# A nanobody against a Marinomonas MarR family regulator

The starting design is a nanobody (VHH) that sits against two helical stretches and a short loop of its target, a MarR family winged helix-turn-helix transcriptional regulator from Marinomonas. All structures and binding effects here are computed, and none is measured.

Target sequence: MPTNTSLENLFHLVHALKQQMHRHIEELGLNITAMHIRTISIINDKGSCTASEVASFLQRDKAQITRLLNALIKDDLITKENNPDDKRSQCLRLTDKGLHLLKQIKGIEKTIFKMMSNGMSEETLESFQQVTKQLTRNLTG

Starting nanobody: QVQLVESGGGLVQAGGSLRLSCAASGFSVSDYNMAWYRQAPGKEREWVAAISWDGSSKKYADSVKGRFTISRDNAKNTVYLQMNSLKPEDTAVYYCYVAYGGEYWGQGTQVTVSA

Structure prediction before any mutation:
């Protein structure tokens, strides 16, 4: 019995998705990396957050996160604000430019999902969503 | 409602020029990067050019570099593709594209380059 076929298929799917993301990002001239995208997505999802919170979520060391956030600030994709609950710390938020870039990334994701799901019924796609959510919960607790 | 409408296609002799227009509605072209693609009969759609939201960066496929120029007019909410030194290989339907919360394509405009 080929017990690893599902994991092999999953790894191949992830690889194909990464290649499609890279291709579409390049074709739209968006000059941004996957880690930058993940970072702005986290900041957007939380509404605002500290650098320590971003580091914790990404499971990355402080030096890596500092360089990442500084690059995003330099490109005017995120900005720092005063923390209303602690004046000695700062929160991160998306700029308008960062929000527009994230909207373009979301559009690319929809393009790729449409390609990937071609010929699949709504019922199959809903089942896929529920299965992938459950698999993720099983691995992350 | 987001809509992209291409125009300016037609029949032209090799060596000639055409200017394609992509009129956008339902969003501002000044907020998003946009691109042109083309599809020749029996071939897959291929990327041609892209322009950044502020016009500061333009990219081209190798097959069109030096001959095609992408530009934007934010007041008219329109993106252009100036095509010079046209070749029979440029014959295709040309599509304008934006990714912005979804995928949006125009209807396409036919460009035919005769030998």
């Amino acid at each position: 019995m080929p017990t690893n076929t599902s994991l092999e298929n999953l790894f191949h799917l992830v690889h194909a998705l990464k290649q499609q993301m890279h291709r579409h990002i390049e074709e739209l001239g968006l000059n941004i990396t996957a880690m930058h995208i993940r970072t702005i997505s986290i900041i957007n999802d939380k509404g605002s957050c500290t650098a320590s919170e971003v580091a914790s979520f990404l499971q990355r060391d402080k030096a890596q996160i500092t360089r990442l956030l500084n690059a995003l600030i330099k490109d005017d994709l995120i900005t720092k604000e005063n923390n209303p609950d602690d004046k000695r710390s700062q929160c991160l938020r998306l700029t308008d430019k960062g929000l527009h870039l994230l909207k373009q990334i979301k559009g690319i994701e929809k393009t790729i999902f449409k390609m990937m799901s071609n010929g699949m019924s709504e019922e199959t796609l809903e089942s896929f969503q529920q299965v992938t959510k459950q698999l993720t919960r099983n691995l992350t607790g | 409602q987001v809509q992209l409408v291409e125009s300016g296609g037609g029949l032209v002799q090799a060596g000639g020029s055409l200017r394609l227009s992509c009129a956008a509605s339902g969003f501002s072209v000044s907020d998003y990067n946009m691109a042109w693609y083309r599809q020749a009969p029996g071939k897959e759609r291929e990327w041609v050019a892209a322009i950044s939201w502020d016009g500061s960066s333009k990219k081209y496929a190798d097959s069109v570099k030096g001959r095609f120029t992408i530009s934007r007019d934010n007041a008219k909410n329109t993106v252009y593709l100036q095509m010079n030194s046209l070749k029979p290989e440029d014959t295709a339907v040309y599509y304008c594209y934006v990714a912005y919360g979804g995928e949006y394509w125009g209807q396409g405009t036919q460009v035919t380059v005769s030998a």

Residues are numbered sequentially along each chain, without an antibody numbering scheme.

On one side, the nanobody's Tyr37, Trp47, Ala50 and Lys59 meet a helix carrying target Glu26, Glu27 and Leu28. On the other, CDR3 follows the target's helical stretch from Lys103 to Lys114, while the nanobody's Asp31 and Tyr32 rest on target His100 and its Trp53 on target Lys97. Asn33 of CDR1 lies between the two sides, beside the target's Gly29–Leu30 loop.

Each change is made to the nanobody and compared with the current lead, which is initially the starting design.

## CDR3 along the target helix

Glu103→Thr appears, in the prediction, to impair binding severely. This CDR3 glutamate hydrogen-bonds to and packs against target Thr111, and forms a salt bridge with target Lys114. The variant has no reliable pose, plausibly because a short, neutral threonine cannot supply that charge pairing. Glu103 stays.

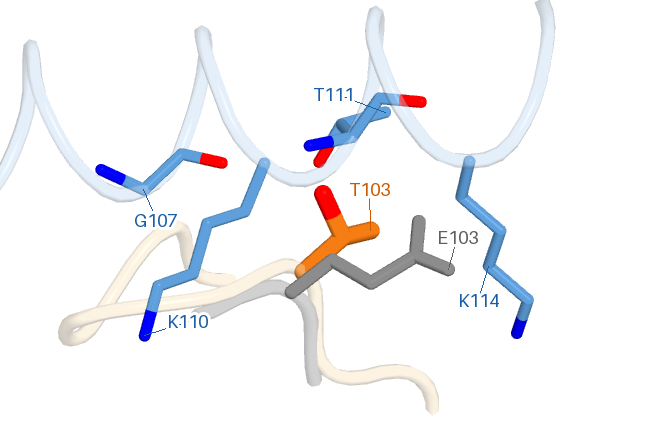
Glu103→Thr laid onto the earlier pose near target Thr111 and Lys114, with the old side chain gray, the new one orange and target residues blue. Throughout, dashed lines are the polar contacts of just the one model drawn; a bond that most other predictions lack is treated as absent in the text.

If we introduce Gly101→Asp, we see tighter predicted binding. The CDR3 glycine makes backbone hydrogen bonds to target Lys103 and Lys110. Aspartate keeps both and adds packing against Lys103, while the nanobody's Tyr100 gains contact with target Gln104. A negative charge probably suits this lysine-rich surface, although no salt bridge appears. This variant becomes the current lead.

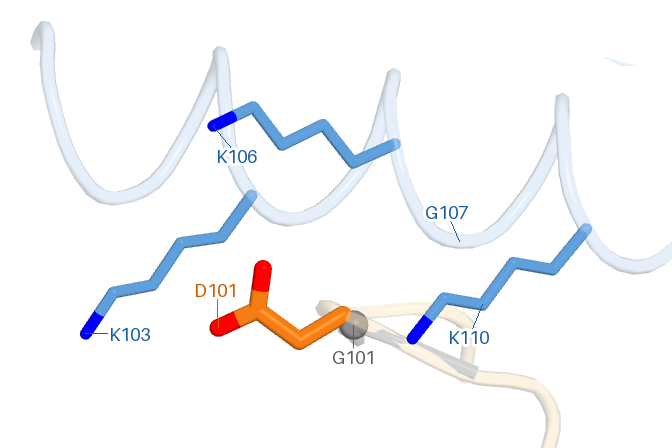
Gly101→Asp with target Lys103, Lys106, Gly107 and Lys110.

Next is the Tyr100→Gln variant, whose computed binding is on par with that of the current lead. The tyrosine lies against target Lys103 and Gln104, whereas glutamine only grazes these and Gly107. The nanobody's Ala99 gains packing on Gln104, which may offset the loss of the ring. Tyr100 is kept.

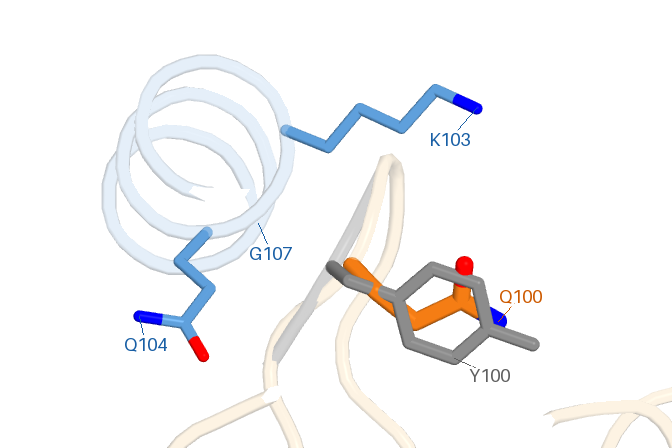
Tyr100→Gln with target Lys103, Gln104 and Gly107.

## CDR3 with CDR2 and CDR1

The pair Lys59→Arg and Gly102→Asp is worth a look, because it improves predicted binding. In CDR2, arginine keeps the lysine's hydrogen bond to the backbone of target Glu26 but loses the salt bridge with that residue. Position 102 in CDR3 only brushes target Gly107 and Lys110, before and after. The nanobody's Ala99 gains packing on target Ile108, while its Tyr100 loses contact with Gln104 and its Asp101 loses the backbone bond to Lys110.

These contacts do not clearly explain the gain. Extra negative charge near the target's lysines may help, but neither change can be credited alone. Both enter the current lead.

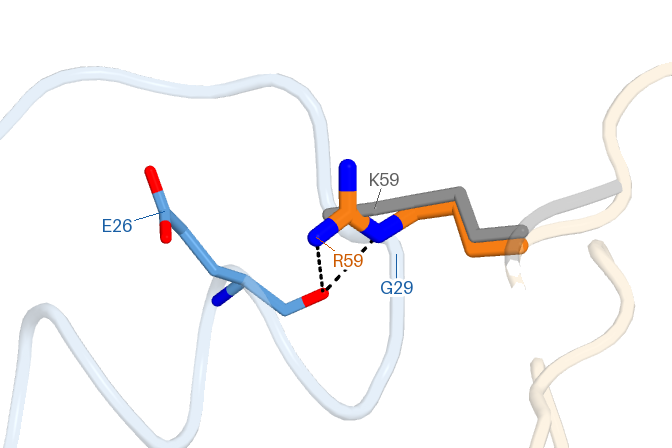
Lys59→Arg with target Glu26 and Gly29.

As far as predicted binding goes, Met34→Val with Asp101→Pro is highly detrimental. Position 34 in CDR1 has little contact with target Leu28 as either residue. Proline at 101 loses the backbone hydrogen bond and packing with target Lys103, and merely skims Gly107 and Lys110. The nanobody's Ala99 also loses its bond to Gln104 and its packing on Ile108, although its Asp102 gains a salt bridge with Lys110.

Proline has no backbone NH and restricts loop shape, so it is a likely culprit, but the valine could also disturb the nanobody's core. Neither is kept.

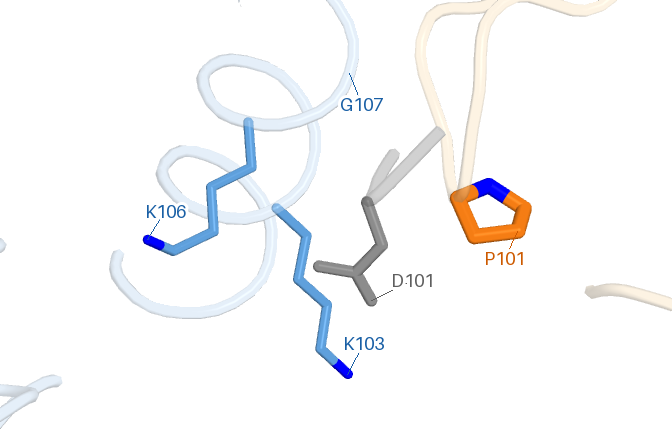
Asp101→Pro with target Lys103, Lys106 and Gly107.

## The Gly29–Leu30 loop and the helices beside it

Asn33→Glu appears to impair computed binding greatly. The asparagine hydrogen-bonds to the backbone of target Leu28 and Gly29, packs against Leu28 and Leu30, and bonds through its own backbone to target Gln104. With glutamate, no dependable pose emerges. It is longer, charged and lacks the amide's hydrogen-bond donor, which probably makes it a poor partner for this stretch of backbone. Asn33 stays.

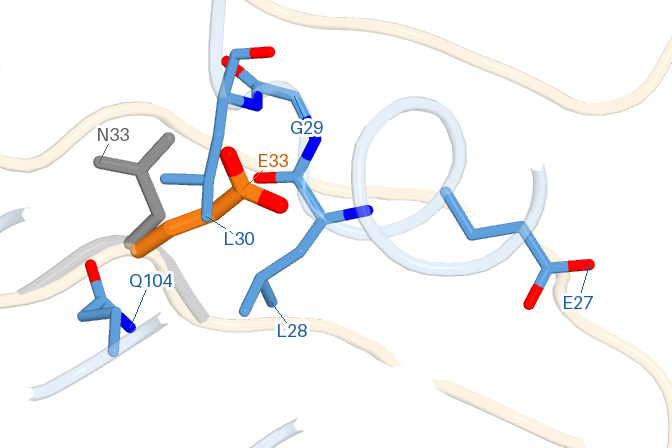
Asn33→Glu laid onto the earlier pose, with target Glu27, Leu28, Gly29, Leu30 and Gln104.

If we introduce Asn33→Leu, we see much looser predicted binding, again without a trustworthy pose. Leucine is close to asparagine in size and could in principle pack against the two target leucines, but its side chain cannot hydrogen-bond. This suggests that hydrophobic contact does not replace the bonds to the target backbone. The current lead is unchanged.

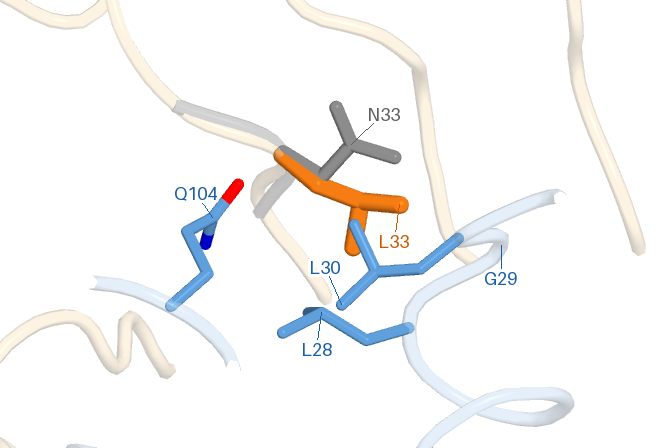
Asn33→Leu laid onto the earlier pose, with target Leu28, Gly29, Leu30 and Gln104.

The Glu103→Thr variant is assessed again, now in the current lead, and its predicted binding is about level with that lead's. Threonine keeps the hydrogen bond to target Thr111 and the packing on Thr111 and Lys114. The salt bridge with Lys114 passes to the nanobody's Asp102. Elsewhere, its Tyr100 regains target Gln104 and its Ala99 loses Ile108.

The starting design has glycine at 102 and so no such substitute, which may be why the same change costs so much there. With no gain here, Glu103 is retained.

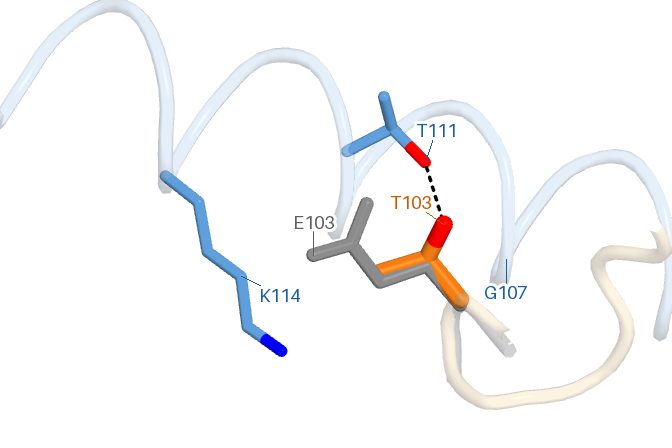
Glu103→Thr with target Gly107, Thr111 and Lys114.

Asn33→Tyr is worth a look, because it sharply impairs predicted binding. The variant cannot be placed on the target with confidence. Tyrosine can donate a hydrogen bond, but its hydroxyl sits at the end of a large ring, probably too far out to meet the backbone of target Leu28 and Gly29. It is not adopted.

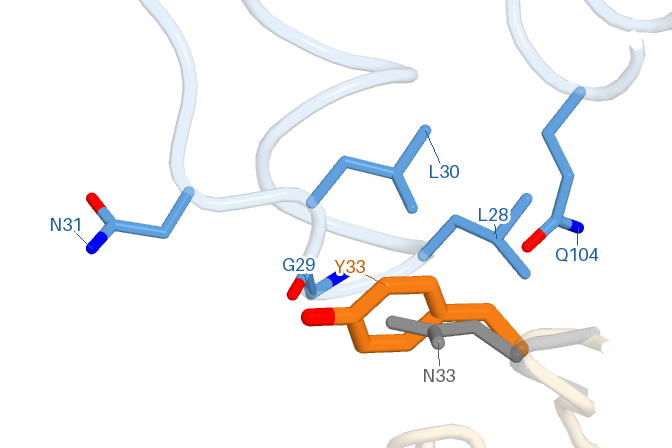
Asn33→Tyr laid onto the earlier pose, with target Leu28, Gly29, Leu30, Asn31 and Gln104.

As far as modelled binding goes, Asn33→Val with Tyr97→Phe is very detrimental. The nanobody's Tyr97, in CDR3, packs on target Leu28 and hydrogen-bonds to target Thr111. Phenylalanine lacks the hydroxyl for that bond, and valine lacks the amide that holds the target loop. No reliable pose remains. The other results at 33 suggest that valine could account for this, so the cost of phenylalanine is unknown. Both changes are dropped.

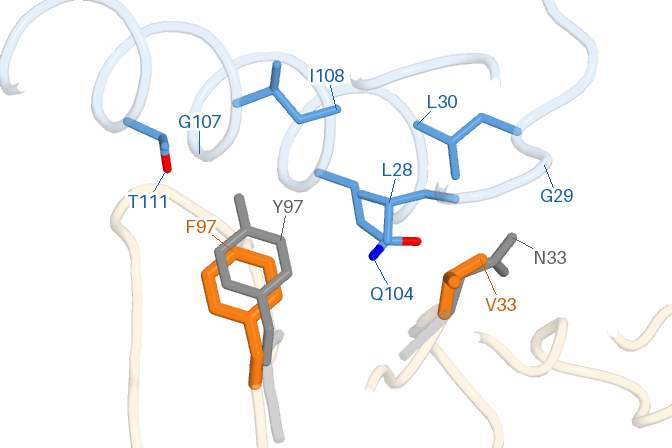
Asn33→Val and Tyr97→Phe with target Leu28, Gly29, Leu30, Gln104, Gly107, Ile108 and Thr111.

## Around target His100 and Gln104

Tyr100→Trp appears to weaken predicted binding substantially. Both rings pack on target Lys103, and the nanobody's Ala99 even gains contact with target Gln104, so the contacts do not explain the drop. Since the smaller glutamine is tolerated in an earlier lead, the bulk of tryptophan may be awkward for this loop. Tyr100 stays.

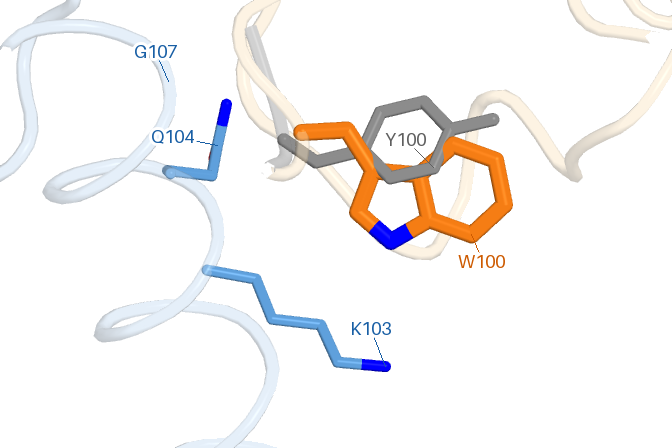
Tyr100→Trp with target Lys103, Gln104 and Gly107.

If we introduce Arg59→Asn together with Ala99→Trp, we see far looser computed binding and no credible pose. In the current lead, the nanobody's Arg59 reaches the backbone of target Glu26. Its Ala99 lies against target Gly107 and Ile108, with a backbone hydrogen bond to Gln104. Asparagine may be too short for the first role, and tryptophan too large to sit so close to the helix. Their effects cannot be separated, and neither is carried forward.

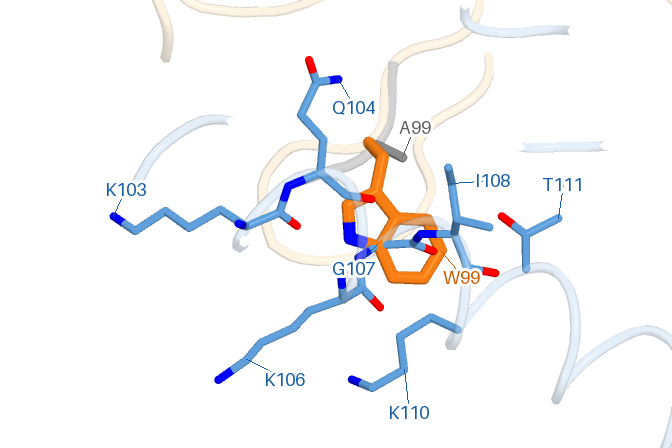
Ala99→Trp laid onto the earlier pose, with target residues including Gln104, Gly107 and Ile108.

For the Tyr32→His variant, predicted binding is much weaker than that of the current lead. The CDR1 tyrosine packs against target His100 and Gln104, which the smaller histidine hardly reaches. The nanobody's Trp53 also loses contact with target Lys97, and its Ala99 loses the backbone bond to Gln104. The larger ring therefore seems to help seat the neighboring loops as well. Tyr32 is retained.

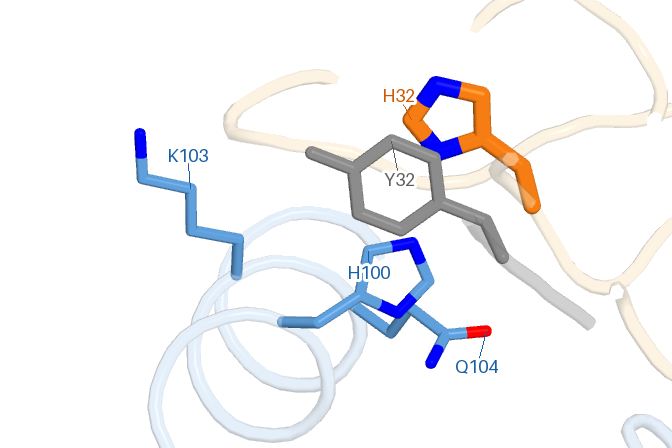
Tyr32→His with target His100, Lys103 and Gln104.

## Around target Leu28

Asn33→Trp is worth a look, because it severely impairs modelled binding. No convincing pose is found. The indole has an NH donor, but it is probably too bulky to fit where asparagine bonds to the backbone of target Leu28 and Gly29. The current lead stands.

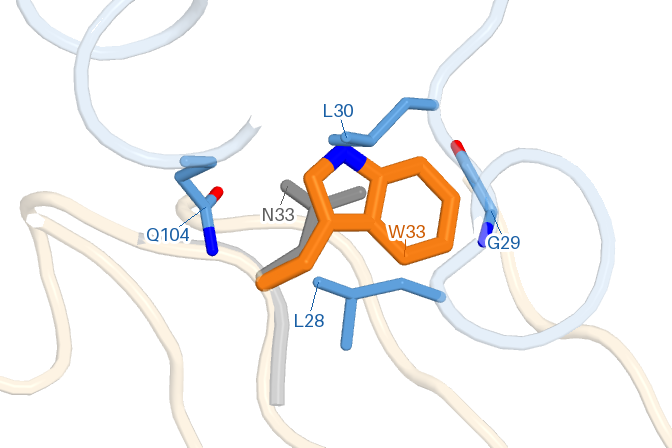
Asn33→Trp laid onto the earlier pose, with target Leu28, Gly29, Leu30 and Gln104.

As far as predicted binding goes, Ala99→Pro is beneficial. Proline keeps the alanine's packing on target Gly107 and Ile108 and adds target Leu28, which the nanobody's Tyr97 no longer packs against. The backbone hydrogen bond to target Gln104 survives, as it can when made through the carbonyl. The compact, nonpolar ring seems to fill the space between the two helices, and may also stiffen CDR3 in a suitable shape. This variant becomes the current lead.

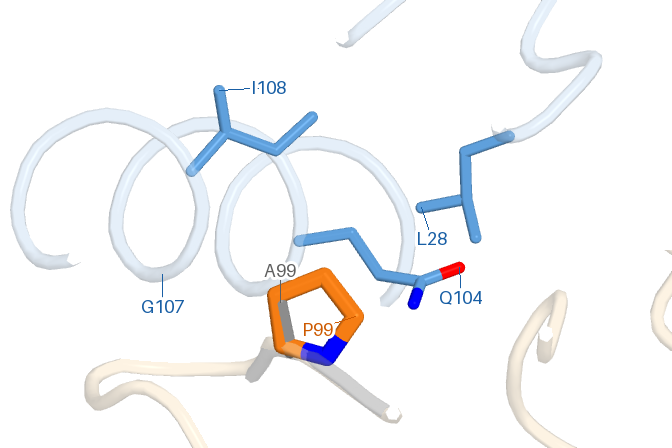
Ala99→Pro with target Leu28, Gln104, Gly107 and Ile108.

Asn33→Tyr, now alongside Pro99, again appears to impair predicted binding heavily and gives no reliable pose. The added packing on target Leu28 does not seem to compensate for losing the asparagine's hydrogen bonds to the target backbone. Asn33 stays.

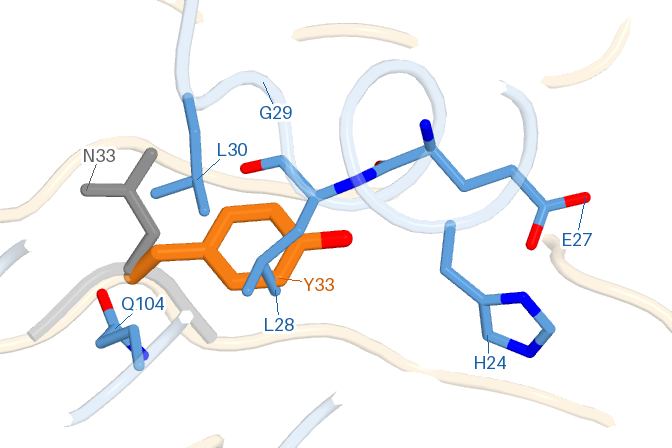
Asn33→Tyr laid onto the earlier pose, with target His24, Glu27, Leu28, Gly29, Leu30 and Gln104.

If we introduce Ala35→Glu, we see much looser computed binding. This small residue at the end of CDR1 only just meets target Leu28, and with glutamate the pose becomes uncertain. A longer, charged side chain would probably be crowded against that leucine and repelled by nearby target Glu27. Ala35 is kept.

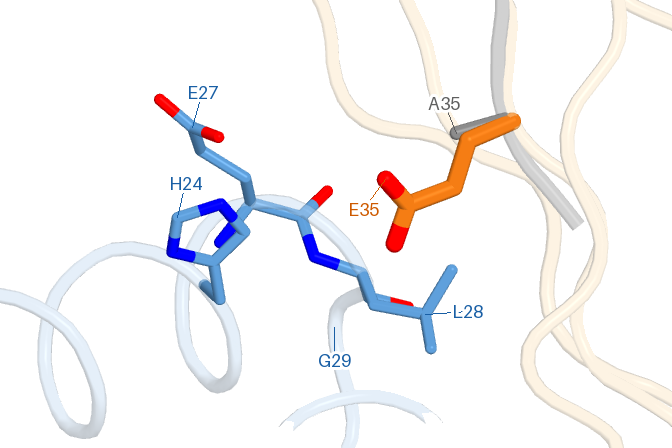
Ala35→Glu laid onto the earlier pose, with target His24, Glu27, Leu28 and Gly29.

## The whole interface

The best design carries Lys59→Arg, Ala99→Pro, Gly101→Asp and Gly102→Asp. It is predicted to bind far better than the starting design, and its interface is modelled with confidence.

Final nanobody: QVQLVESGGGLVQAGGSLRLSCAASGFSVSDYNMAWYRQAPGKEREWVAAISWDGSSKRYADSVKGRFTISRDNAKNTVYLQMNSLKPEDTAVYYCYVPYDDEYWGQGTQVTVSA

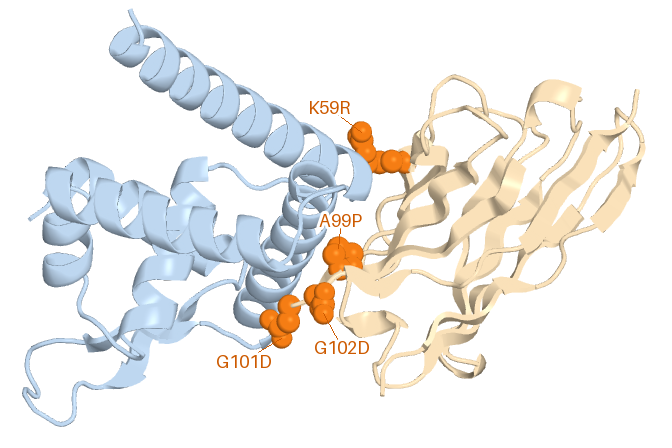
The final complex, with the target pale blue, the nanobody pale orange and the side chains that differ from the start as orange spheres.

The predictions favor a small amide at nanobody position 33, bonded to the backbone of target Leu28 and Gly29. Every replacement tried there, whether acidic, aliphatic or aromatic, loses a reliable pose. They also favor tyrosine at 32 against target His100 and Gln104, a small residue at 35, and a compact proline at 99 against target Leu28, Gly107 and Ile108.

Along the target's lysine-rich helix, the predictions favor an acidic CDR3. That means aspartate at 101 with its backbone bond to target Lys103 intact, and a carboxylate at 102 or 103 within reach of target Lys114. Position 100 accepts tyrosine or glutamine. The nanobody's Tyr37 and Trp47 hold target Glu27, its Arg59 holds Glu26 and its Tyr97 bonds to Thr111, although none of these is tested alone.

The changes to avoid, by these predictions, are any replacement of Asn33, histidine at 32, glutamate at 35 and tryptophan at 100. Tryptophan at 99 and proline at 101 are also suspect, though each is seen only alongside another change.